User: The target is a LytTR family transcriptional regulator from Eubacteriales, and the binder is a nanobody. Residues are numbered sequentially along each chain.
Target sequence: MKLTIQEDGSVRETEITIRCACLDQRLQKLVGQIRQYGFCLTGYQESRQFQLPLETICYLESIDGKTFLYQEKEVYACHETLAALEPQLIRSGFARISKSCILNIAFLDYVEPLFNHRLKAMLKNGESLIINRNYIEPLRRQLKGDSV
Starting nanobody: QVQLQESGGGLVQPGGSLRLSCAASGFTISTYNMGWFRQAPGKEREFVAASFPIFDITNYADSVKGRFTISTDNAKNTVYLQMNSLNSGDTAVYYCAATPRFYFGTSRADDYDYWGQGTQVTVSS

Predicted complex (target, then binder):
């Protein structure tokens, strides 16, 4: 992979261009990480407010109507619903994997089949999550970079 | 028991083509990551191509991109490797491999649970 960086004081907005023969799985994962750059979610612990960079969030989970943000070692409350967050997160390399869970694909190590047409998602930190049947096809399209 | 049986290897001239087959038994290839690896004498086993049909994703080593094509036939439970524009650097024993896991990184031999016995491909100079 060749990287060229050009600084130009006349540029108003940073541009990233990827030229490749094929947008393969490795490059798609890299693009997802680039899309996460510079975005934060607001998380709460005991009323203290934290600005959490998207790239540090492994997954989000809704439990009893409350949204939680999971980093590798910390959990934060979030005041927004998964539904409200989903459009931005999908564009930023996250994937909805169930009614109650949105996963950061950057932390995904591998998936494997389970019974009842589900998948187990193994995270890089050793945690596992379930990808429910109805979320497999949307995930497939997102992983393939379907831009149609 | 899970078994993988490669076939279709042989002697081919430079610039020629060959299609390898891998018949699988004991599992359904549509839910598995199916891969091809190769090993030349005195070298480590190297990744060639992989297919994970549940996501309709294929990956190739840089050295074979544009020349090799992995494909599957679910009805025959068989994986293929179409090899075109062969050169002497492609001479190796080719192995079919399988795992239920789909990895989101560089494919390594250690990621695969099941292996065939291999088929020899020789590109004569």
């Amino acid at each position: 992979m060749k990287l060229t960086i050009q600084e130009d004081g006349s540029v108003r907005e940073t541009e990233i261009t990827i030229r490749c023969a094929c947008l393969d799985q490795r490059l798609q994962k890299l693009v997802g990480q680039i899309r996460q750059y510079g975005f934060c979610l607001t998380g709460y612990q005991e009323s203290r407010q934290f600005q959490l960079p998207l790239e540090t969030i492994c997954y989000l989970e809704s439990i009893d109507g409350k949204t939680f943000l999971y980093q590798e070692k910390e959990v934060y409350a979030c005041h927004e619903t998964l539904a409200a967050l989903e459009p931005q997160l999908i564009r930023s390399g996250f994937a909805r994997i169930s009614k109650s869970c949105i996963l950061n694909i950057a932390f995904l190590d591998y998936v494997e089949p389970l019974f009842n047409h589900r998948l187990k998602a193994m995270l890089k930190n050793g945690e596992s999550l379930i990808i429910n049947r109805n979320y497999i096809e949307p995930l497939r399209r997102q992983l393939k970079g379907d831009s149609v | 028991q899970v078994q993988l049986q490669e076939s279709g290897g042989g002697l081919v001239q430079p610039g020629g083509s060959l299609r390898l087959s891998c018949a699988a038994s004991g599992f359904t290839i549509s839910t598995y990551n199916m891969g091809w690896f190769r090993q030349a004498p005195g070298k480590e086993r190297e990744f060639v191509a992989a297919s994970f049909p549940i996501f309709d994703i294929t990956n190739y080593a840089d050295s074979v991109k544009g020349r090799f094509t992995i494909s599957t036939d679910n009805a025959k439970n068989t994986v293929y490797l179409q090899m075109n524009s062969l050169n002497s650097g492609d001479t190796a024993v080719y192995y079919c491999a399988a795992t239920p896991r789909f990895y989101f990184g560089t494919s390594r031999a250690d990621d695969y649970d099941y292996w065939g016995q291999g088929t020899q491909v020789t590109v004569s100079s």
The structures are modelled, and computation, not measurement, decides whether a mutation is said to strengthen, weaken or preserve binding. The first round pairs Phe55Asp with Asp56Tyr, both in CDR2. What happens?

Expert: In the starting template, Phe55 packs on the target's Val111, Leu119, Leu139, Arg140 and Leu143. Asp56 forms salt bridges with Arg140 and Lys144, and its backbone hydrogen-bonds to Lys144. The double mutant is predicted to bind far more weakly, with no reliable placement on the target, so the template stays. Probably the acid at 55 sits badly among the target's leucines, while Tyr56 gives up the charge that pairs with Arg140 and Lys144.

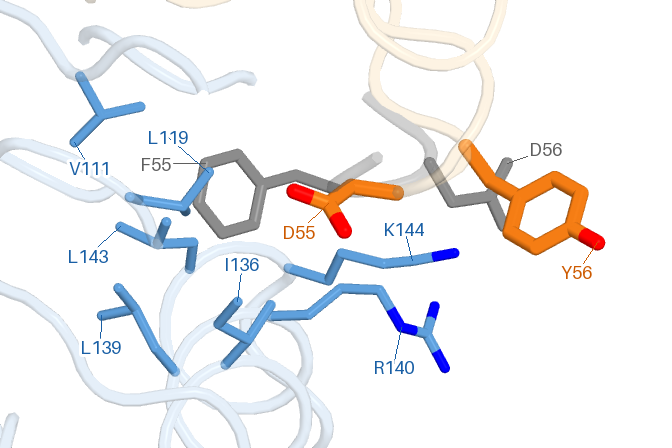
Phe55Asp and Asp56Tyr near target residues Leu119, Leu139, Arg140 and Lys144, with old side chains gray, new ones orange and the target blue. Throughout, dashed lines are the polar contacts of just the one model drawn; some don't hold up in repeat predictions, and the text doesn't count them.

User: Next come Phe52Met and Asp56Glu in CDR2, with Tyr103Lys and Phe104Trp in CDR3.

Expert: Phe52 packs on Val111, and Asp56 holds the salt bridges just described. Tyr103 packs on Tyr110, and its backbone hydrogen-bonds to Gln25. Phe104 packs on Lys29, Leu108, Tyr110, Val111 and Leu143, with backbone hydrogen bonds to Lys29 and Asp109. This round is also predicted to bind much more weakly, and the template is unchanged. The model finds no dependable pose, so no new contacts can be read. Lys103 loses the aromatic ring that rests on Tyr110, which may contribute, but four mutations arrive together.

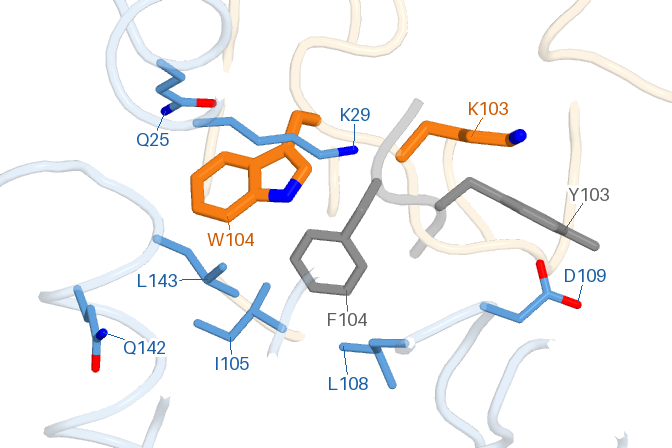
Phe104Trp and Tyr103Lys near target residues Gln25, Lys29, Leu108 and Leu143.

User: What about Phe52Tyr with Thr99Arg, Tyr103Arg and Thr106Val, the last three in CDR3?

Expert: Phe52 and Tyr103 have the contacts already given. Thr99 has no steady contact with the target, and Thr106 only grazes Arg26. The combination is predicted to bind far more weakly, and the template carries on as before. Its position on the target is too uncertain to interpret. Arg103, like Lys103, replaces an aromatic ring with a charged chain, a plausible but unisolated cause.

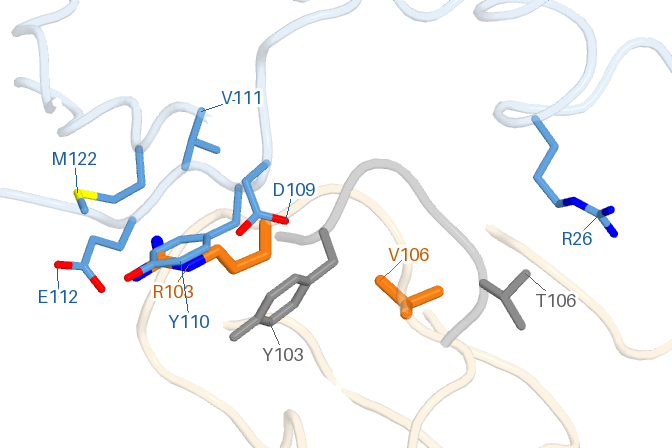
Tyr103Arg and Thr106Val near target residues Arg26, Tyr110, Val111 and Glu112.

User: Now Phe55Tyr and Phe104Tyr: two rings kept, a hydroxyl added to each.

Expert: Both phenylalanines are well buried in the template: Phe55 against Leu119, Leu139 and Leu143, among others, and Phe104 against Leu108, Val111 and Leu143, among others. Even so modest a change is predicted to bind much more weakly, again without a trustworthy pose, and it is not kept. The added polar hydroxyls may be poorly tolerated in greasy surroundings, though the pair cannot be separated.

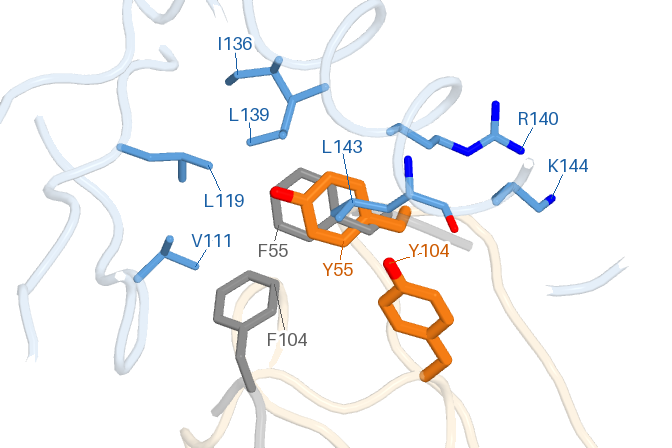
Phe55Tyr and Phe104Tyr near target residues Val111, Leu119, Leu139 and Leu143.

User: The next round has Pro100Leu and Phe104Pro, both in CDR3.

Expert: Pro100 only brushes Val111, Glu112 and Pro113, whereas Phe104 has the broad packing and backbone bonds described earlier. The pair is predicted to bind more tightly, and both mutations enter the template. The binder shifts on the target: Leu100 packs on Tyr110, Pro104 touches only Gln25, and the backbone of Ile54 gains a hydrogen bond to Arg140. Asp56 loses its salt bridge with Arg140 but keeps the one with Lys144. Since contacts are both won and lost, they do not clearly explain the gain.

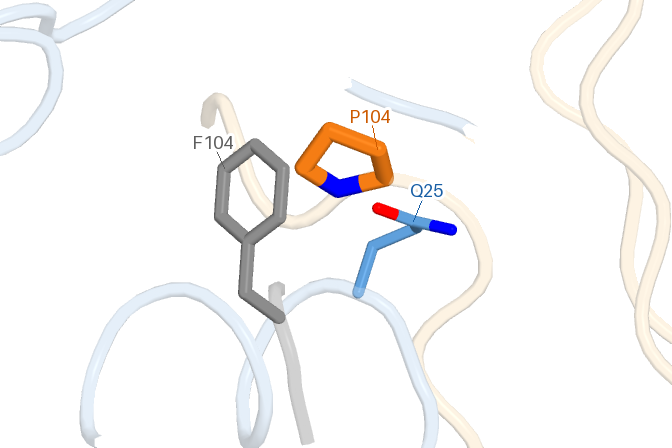
Phe104Pro near target residue Gln25, with the old binder laid onto the new pose.

User: From that template, take Pro53Ser and Phe55Leu in CDR2, plus Phe102Trp and Thr106Ala in CDR3.

Expert: Pro53 has no steady target contact. Phe55 packs on Leu119, Leu139, Arg140 and Leu143, and its backbone bonds to Arg140. Phe102 packs on Ile105, Leu108 and Leu143 and pairs backbone to backbone with Asp109. Thr106 grazes Asp24 and Arg26. Together the four are predicted to bind more tightly and are all carried forward. The pose moves again. Leu55 keeps Leu119 and Leu139, Ala106 packs on Arg26, and Trp102 covers Gln25, Val111 and Leu143, its backbone now paired with Val111. Tryptophan's large aromatic surface may help, but no single mutation can be credited.

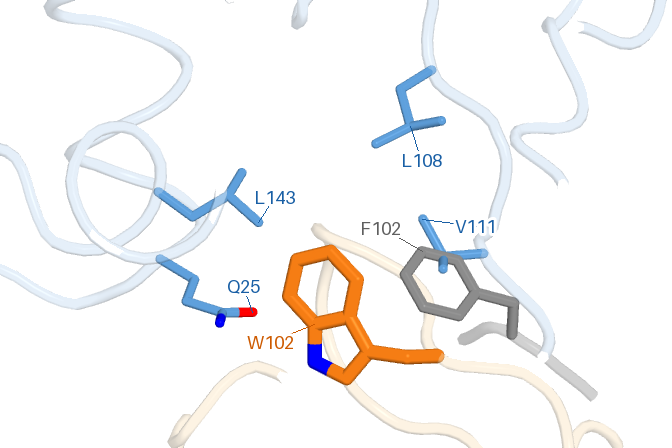
Phe102Trp near target residues Gln25, Leu108, Val111 and Leu143, with the old binder laid onto the new pose.

User: Then Leu55Asp, Asp56Glu, Leu100Phe and Ala106Trp?

Expert: Leu55 packs on Leu119 and Leu139, Asp56 has its salt bridge and backbone bond with Lys144, Leu100 packs on Pro113, and Ala106 packs on Arg26. The set is predicted to bind far more weakly and is dropped. No confident arrangement emerges. An acid at 55 again faces leucines, which is the likeliest problem, although three other mutations accompany it.

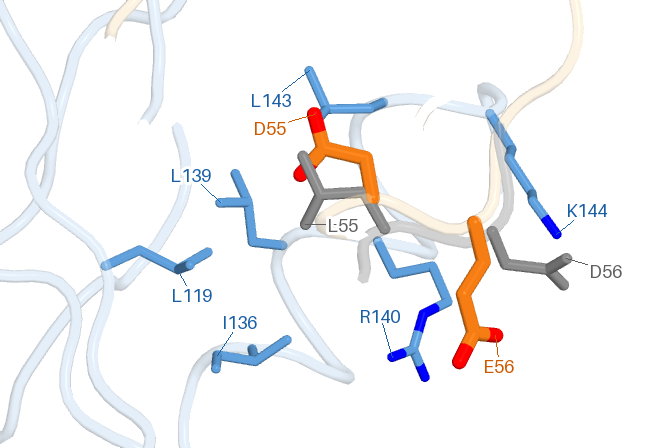
Leu55Asp and Asp56Glu near target residues Leu119, Leu139, Arg140 and Lys144.

User: Next, Phe52His, Leu100Lys, Arg101Leu and Ala106Pro.

Expert: Phe52 now scarcely meets Val111, and Leu100 and Ala106 keep the contacts just named. Arg101 hydrogen-bonds to and packs on Tyr110, and forms a salt bridge with Glu112. A large loss of predicted binding follows, so the template stands. The modelled complex is no longer well defined. Leucine cannot replace Arg101's charge opposite Glu112, which probably matters, though its share is unknown.

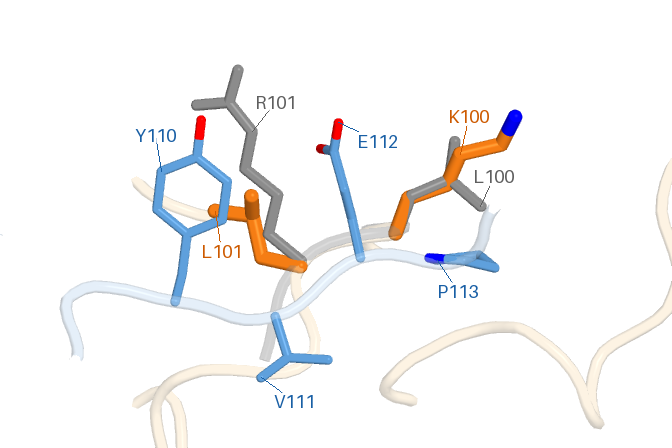
Leu100Lys and Arg101Leu near target residues Tyr110, Glu112 and Pro113.

User: What of Ile29Val in CDR1 with Thr99Ser and Ala109Pro in CDR3?

Expert: None of the three old residues has a steady contact with the target. Predicted binding is about the same, and the template is left as it is. The new residues make no steady contact either, which fits the neutral result.

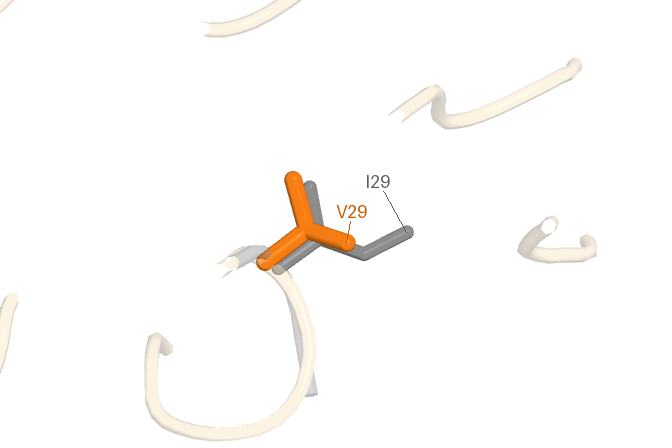
Ile29Val, with no target residue close enough to be drawn.

User: Now two CDR2 mutations, Leu55Tyr and Ile57Leu.

Expert: Leu55 lies on Leu119 and Leu139, and Ile57 packs on Leu143. The pair is predicted to bind much more weakly and is rejected, with no settled pose to inspect. As with Phe55Tyr, a polar hydroxyl at 55 may suit this greasy patch poorly. Ile57Leu keeps the side chain hydrophobic, but its own effect is not isolated.

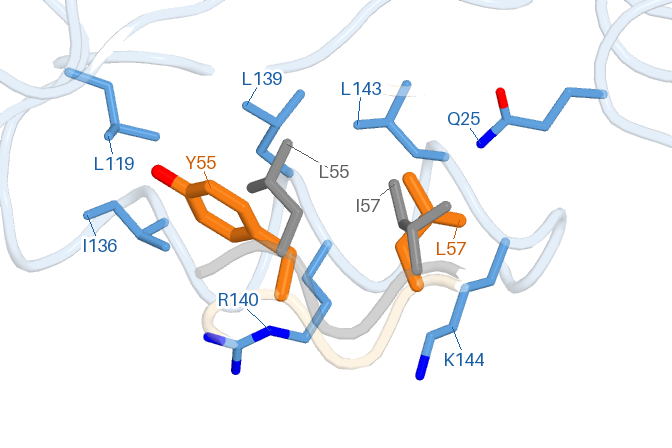
Leu55Tyr and Ile57Leu near target residues Leu119, Leu139, Arg140 and Leu143.

User: How do Phe52Ser, Leu55Lys and Leu100Phe fare?

Expert: Phe52 has only its faint touch on Val111, Leu55 covers Leu119 and Leu139, and Leu100 rests on Pro113. Much weaker binding is predicted, and none of the three is adopted. The model cannot place this variant with confidence. Lys55 would bring a positive charge to a hydrophobic patch that also has Arg140 beside it, a likely penalty.

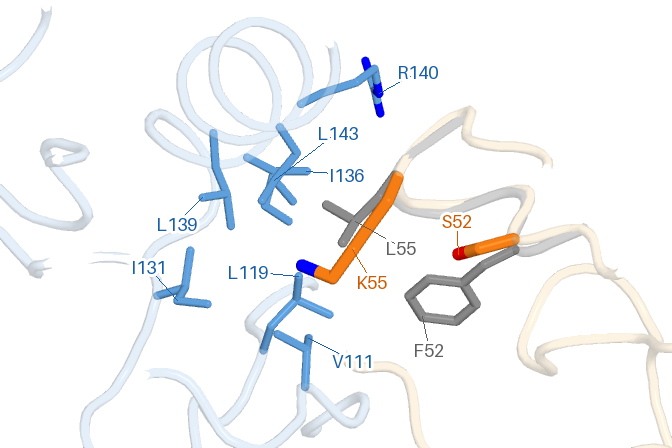
Leu55Lys and Phe52Ser near target residues Val111, Leu119, Leu139 and Arg140.

User: The following round joins Leu55Tyr and Ile57Leu to Asn59Gln and Arg101Glu.

Expert: Besides the contacts of Leu55 and Ile57, the template has Asn59 hydrogen-bonded to and packed on Gln25, and Arg101 engaged with Tyr110 and Glu112. The foursome is predicted to bind far more weakly, leaving the template in place. No firm interface is modelled. Glu101 would set a negative charge near Glu112, where repulsion is likely, but Leu55Tyr and Ile57Leu already do badly without it.

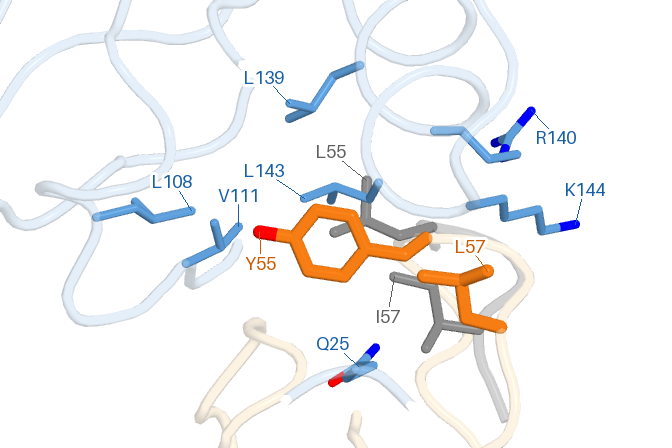
Leu55Tyr and Ile57Leu near target residues Leu139, Arg140, Leu143 and Lys144.

User: Suppose Phe104 returns through Pro104Phe, alongside Leu100Gly and Ala106Val.

Expert: In the current pose, Pro104 packs on Leu108, Leu100 on Pro113 and Ala106 on Arg26. The trio is predicted to bind much more weakly, and Pro104 remains in the template. The new contacts cannot be trusted. Gly100 has no side chain to pack on Pro113, a probable cost. The starting residue at 104 does not rescue the set, though the pose has shifted since it was last present.

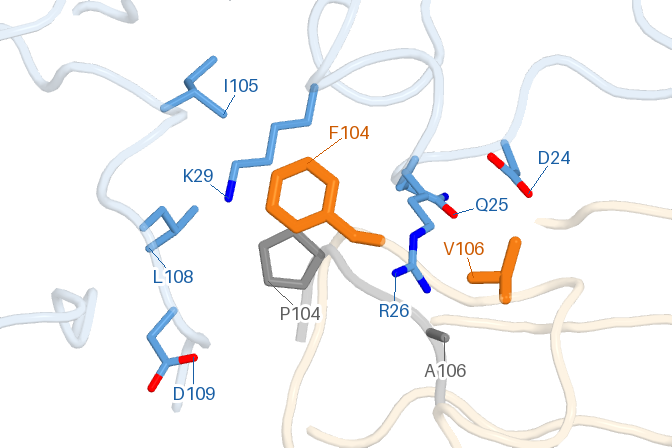
Pro104Phe and Ala106Val near target residues Gln25, Arg26, Lys29 and Leu108.

User: Next, Thr28Asp in CDR1 with Ala109Pro and Asp111Gln in CDR3.

Expert: All three old residues lack steady target contacts. The trio is predicted to bind more tightly and joins the template. The replacements do not touch the target steadily either, so the contacts leave the gain unexplained. Ala109Pro also appears in the earlier neutral round, but that does not settle which mutation matters here.

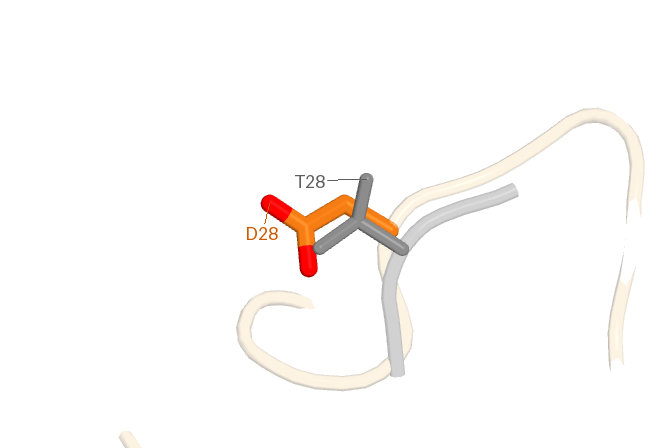
Thr28Asp, with no target residue close enough to be drawn.

User: And Asn33Thr in CDR1 with Thr99Ser in CDR3?

Expert: Neither old residue steadily contacts the target. The prediction is essentially level with the template, so nothing is carried forward. The new side chains stay clear of the target too. Leu100 loses its packing on Pro113, with no evident effect on the overall prediction.

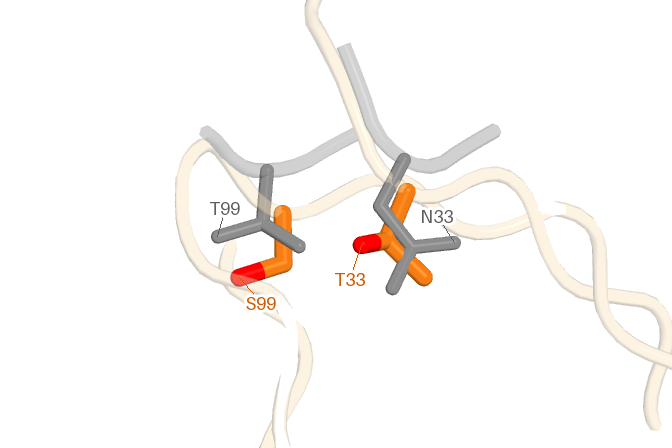
Asn33Thr and Thr99Ser, with no target residue close enough to be drawn.

User: Then Thr31Ala, Leu55Ile, Arg101Gly and Tyr103Phe.

Expert: Thr31 skims Pro113, Leu55 packs on Leu139 and Arg140, Arg101 serves Tyr110 and Glu112, and Tyr103 packs on Tyr110. This group is predicted to bind far more weakly, and the template is retained. It has no reliable pose. Gly101 removes the charge facing Glu112, a likely contributor, while the separate effects of Ile55 and Phe103 stay open.

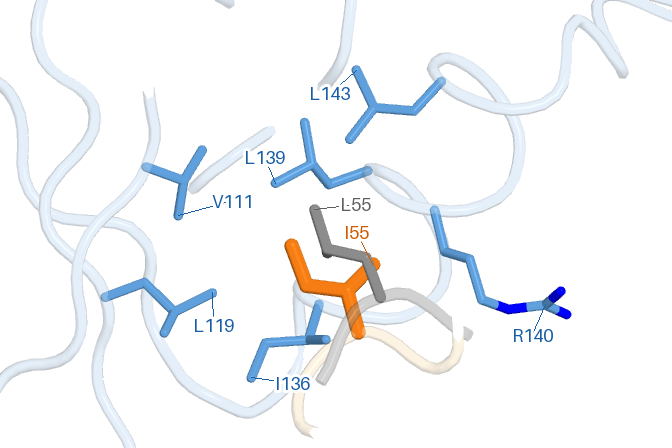
Leu55Ile near target residues Leu119, Leu139, Arg140 and Leu143.

User: Which design is best overall?

Expert: It is the template completed by Thr28Asp, Ala109Pro and Asp111Gln, predicted to bind far more tightly than the starting nanobody.
Best design: QVQLQESGGGLVQPGGSLRLSCAASGFDISTYNMGWFRQAPGKEREFVAASFSILDITNYADSVKGRFTISTDNAKNTVYLQMNSLNSGDTAVYYCAATLRWYPGASRPDQYDYWGQGTQVTVSS

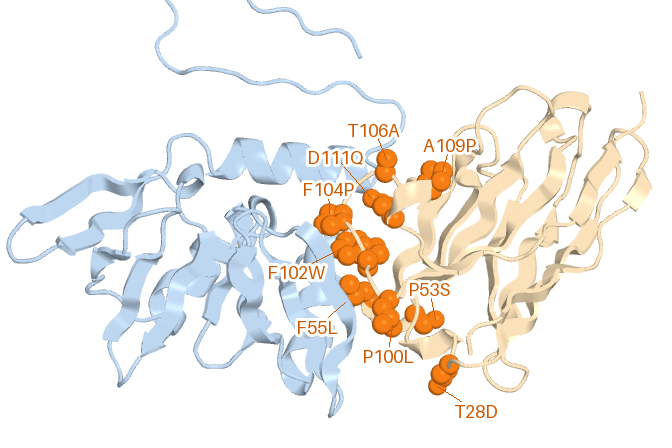
The whole final complex, with the target pale blue, the binder pale orange and the side chains that differ from the start shown as orange spheres.

User: So what does this target want from a binder?

Expert: The predictions favor two contact regions. In CDR2, position 55 needs a hydrophobic side chain against Leu139 and its neighbors on the target. Leucine serves in the best design; aspartate, lysine and tyrosine appear only in failing combinations, as does isoleucine. Asp56 is worth keeping for its salt bridge and backbone bond with Lys144, and Ile57 for its packing on Leu143. Ile54 adds packing on Pro113 and Leu119, and a backbone bond to Arg140.

In CDR3, Arg101 answers Glu112 with charge and also engages Tyr110. Every combination that replaces it with leucine, glutamate or glycine fails. Trp102 offers a broad aromatic surface to Val111 and Leu143, Tyr103 packs on Tyr110, and Leu100 meets Pro113. Pro104 suits the shifted pose, and a small alanine at 106 belongs to the favored set.

The main things to avoid are charge or added polarity at 55 and loss of the positive charge at 101. These remain inferences, because the failing mutations always come in groups. Away from the interface, Thr99Ser looks neutral in two combinations, while the joint gain from Asp28, Pro109 and Gln111 shows that residues without target contacts can still shift a prediction, for reasons the contacts do not reveal.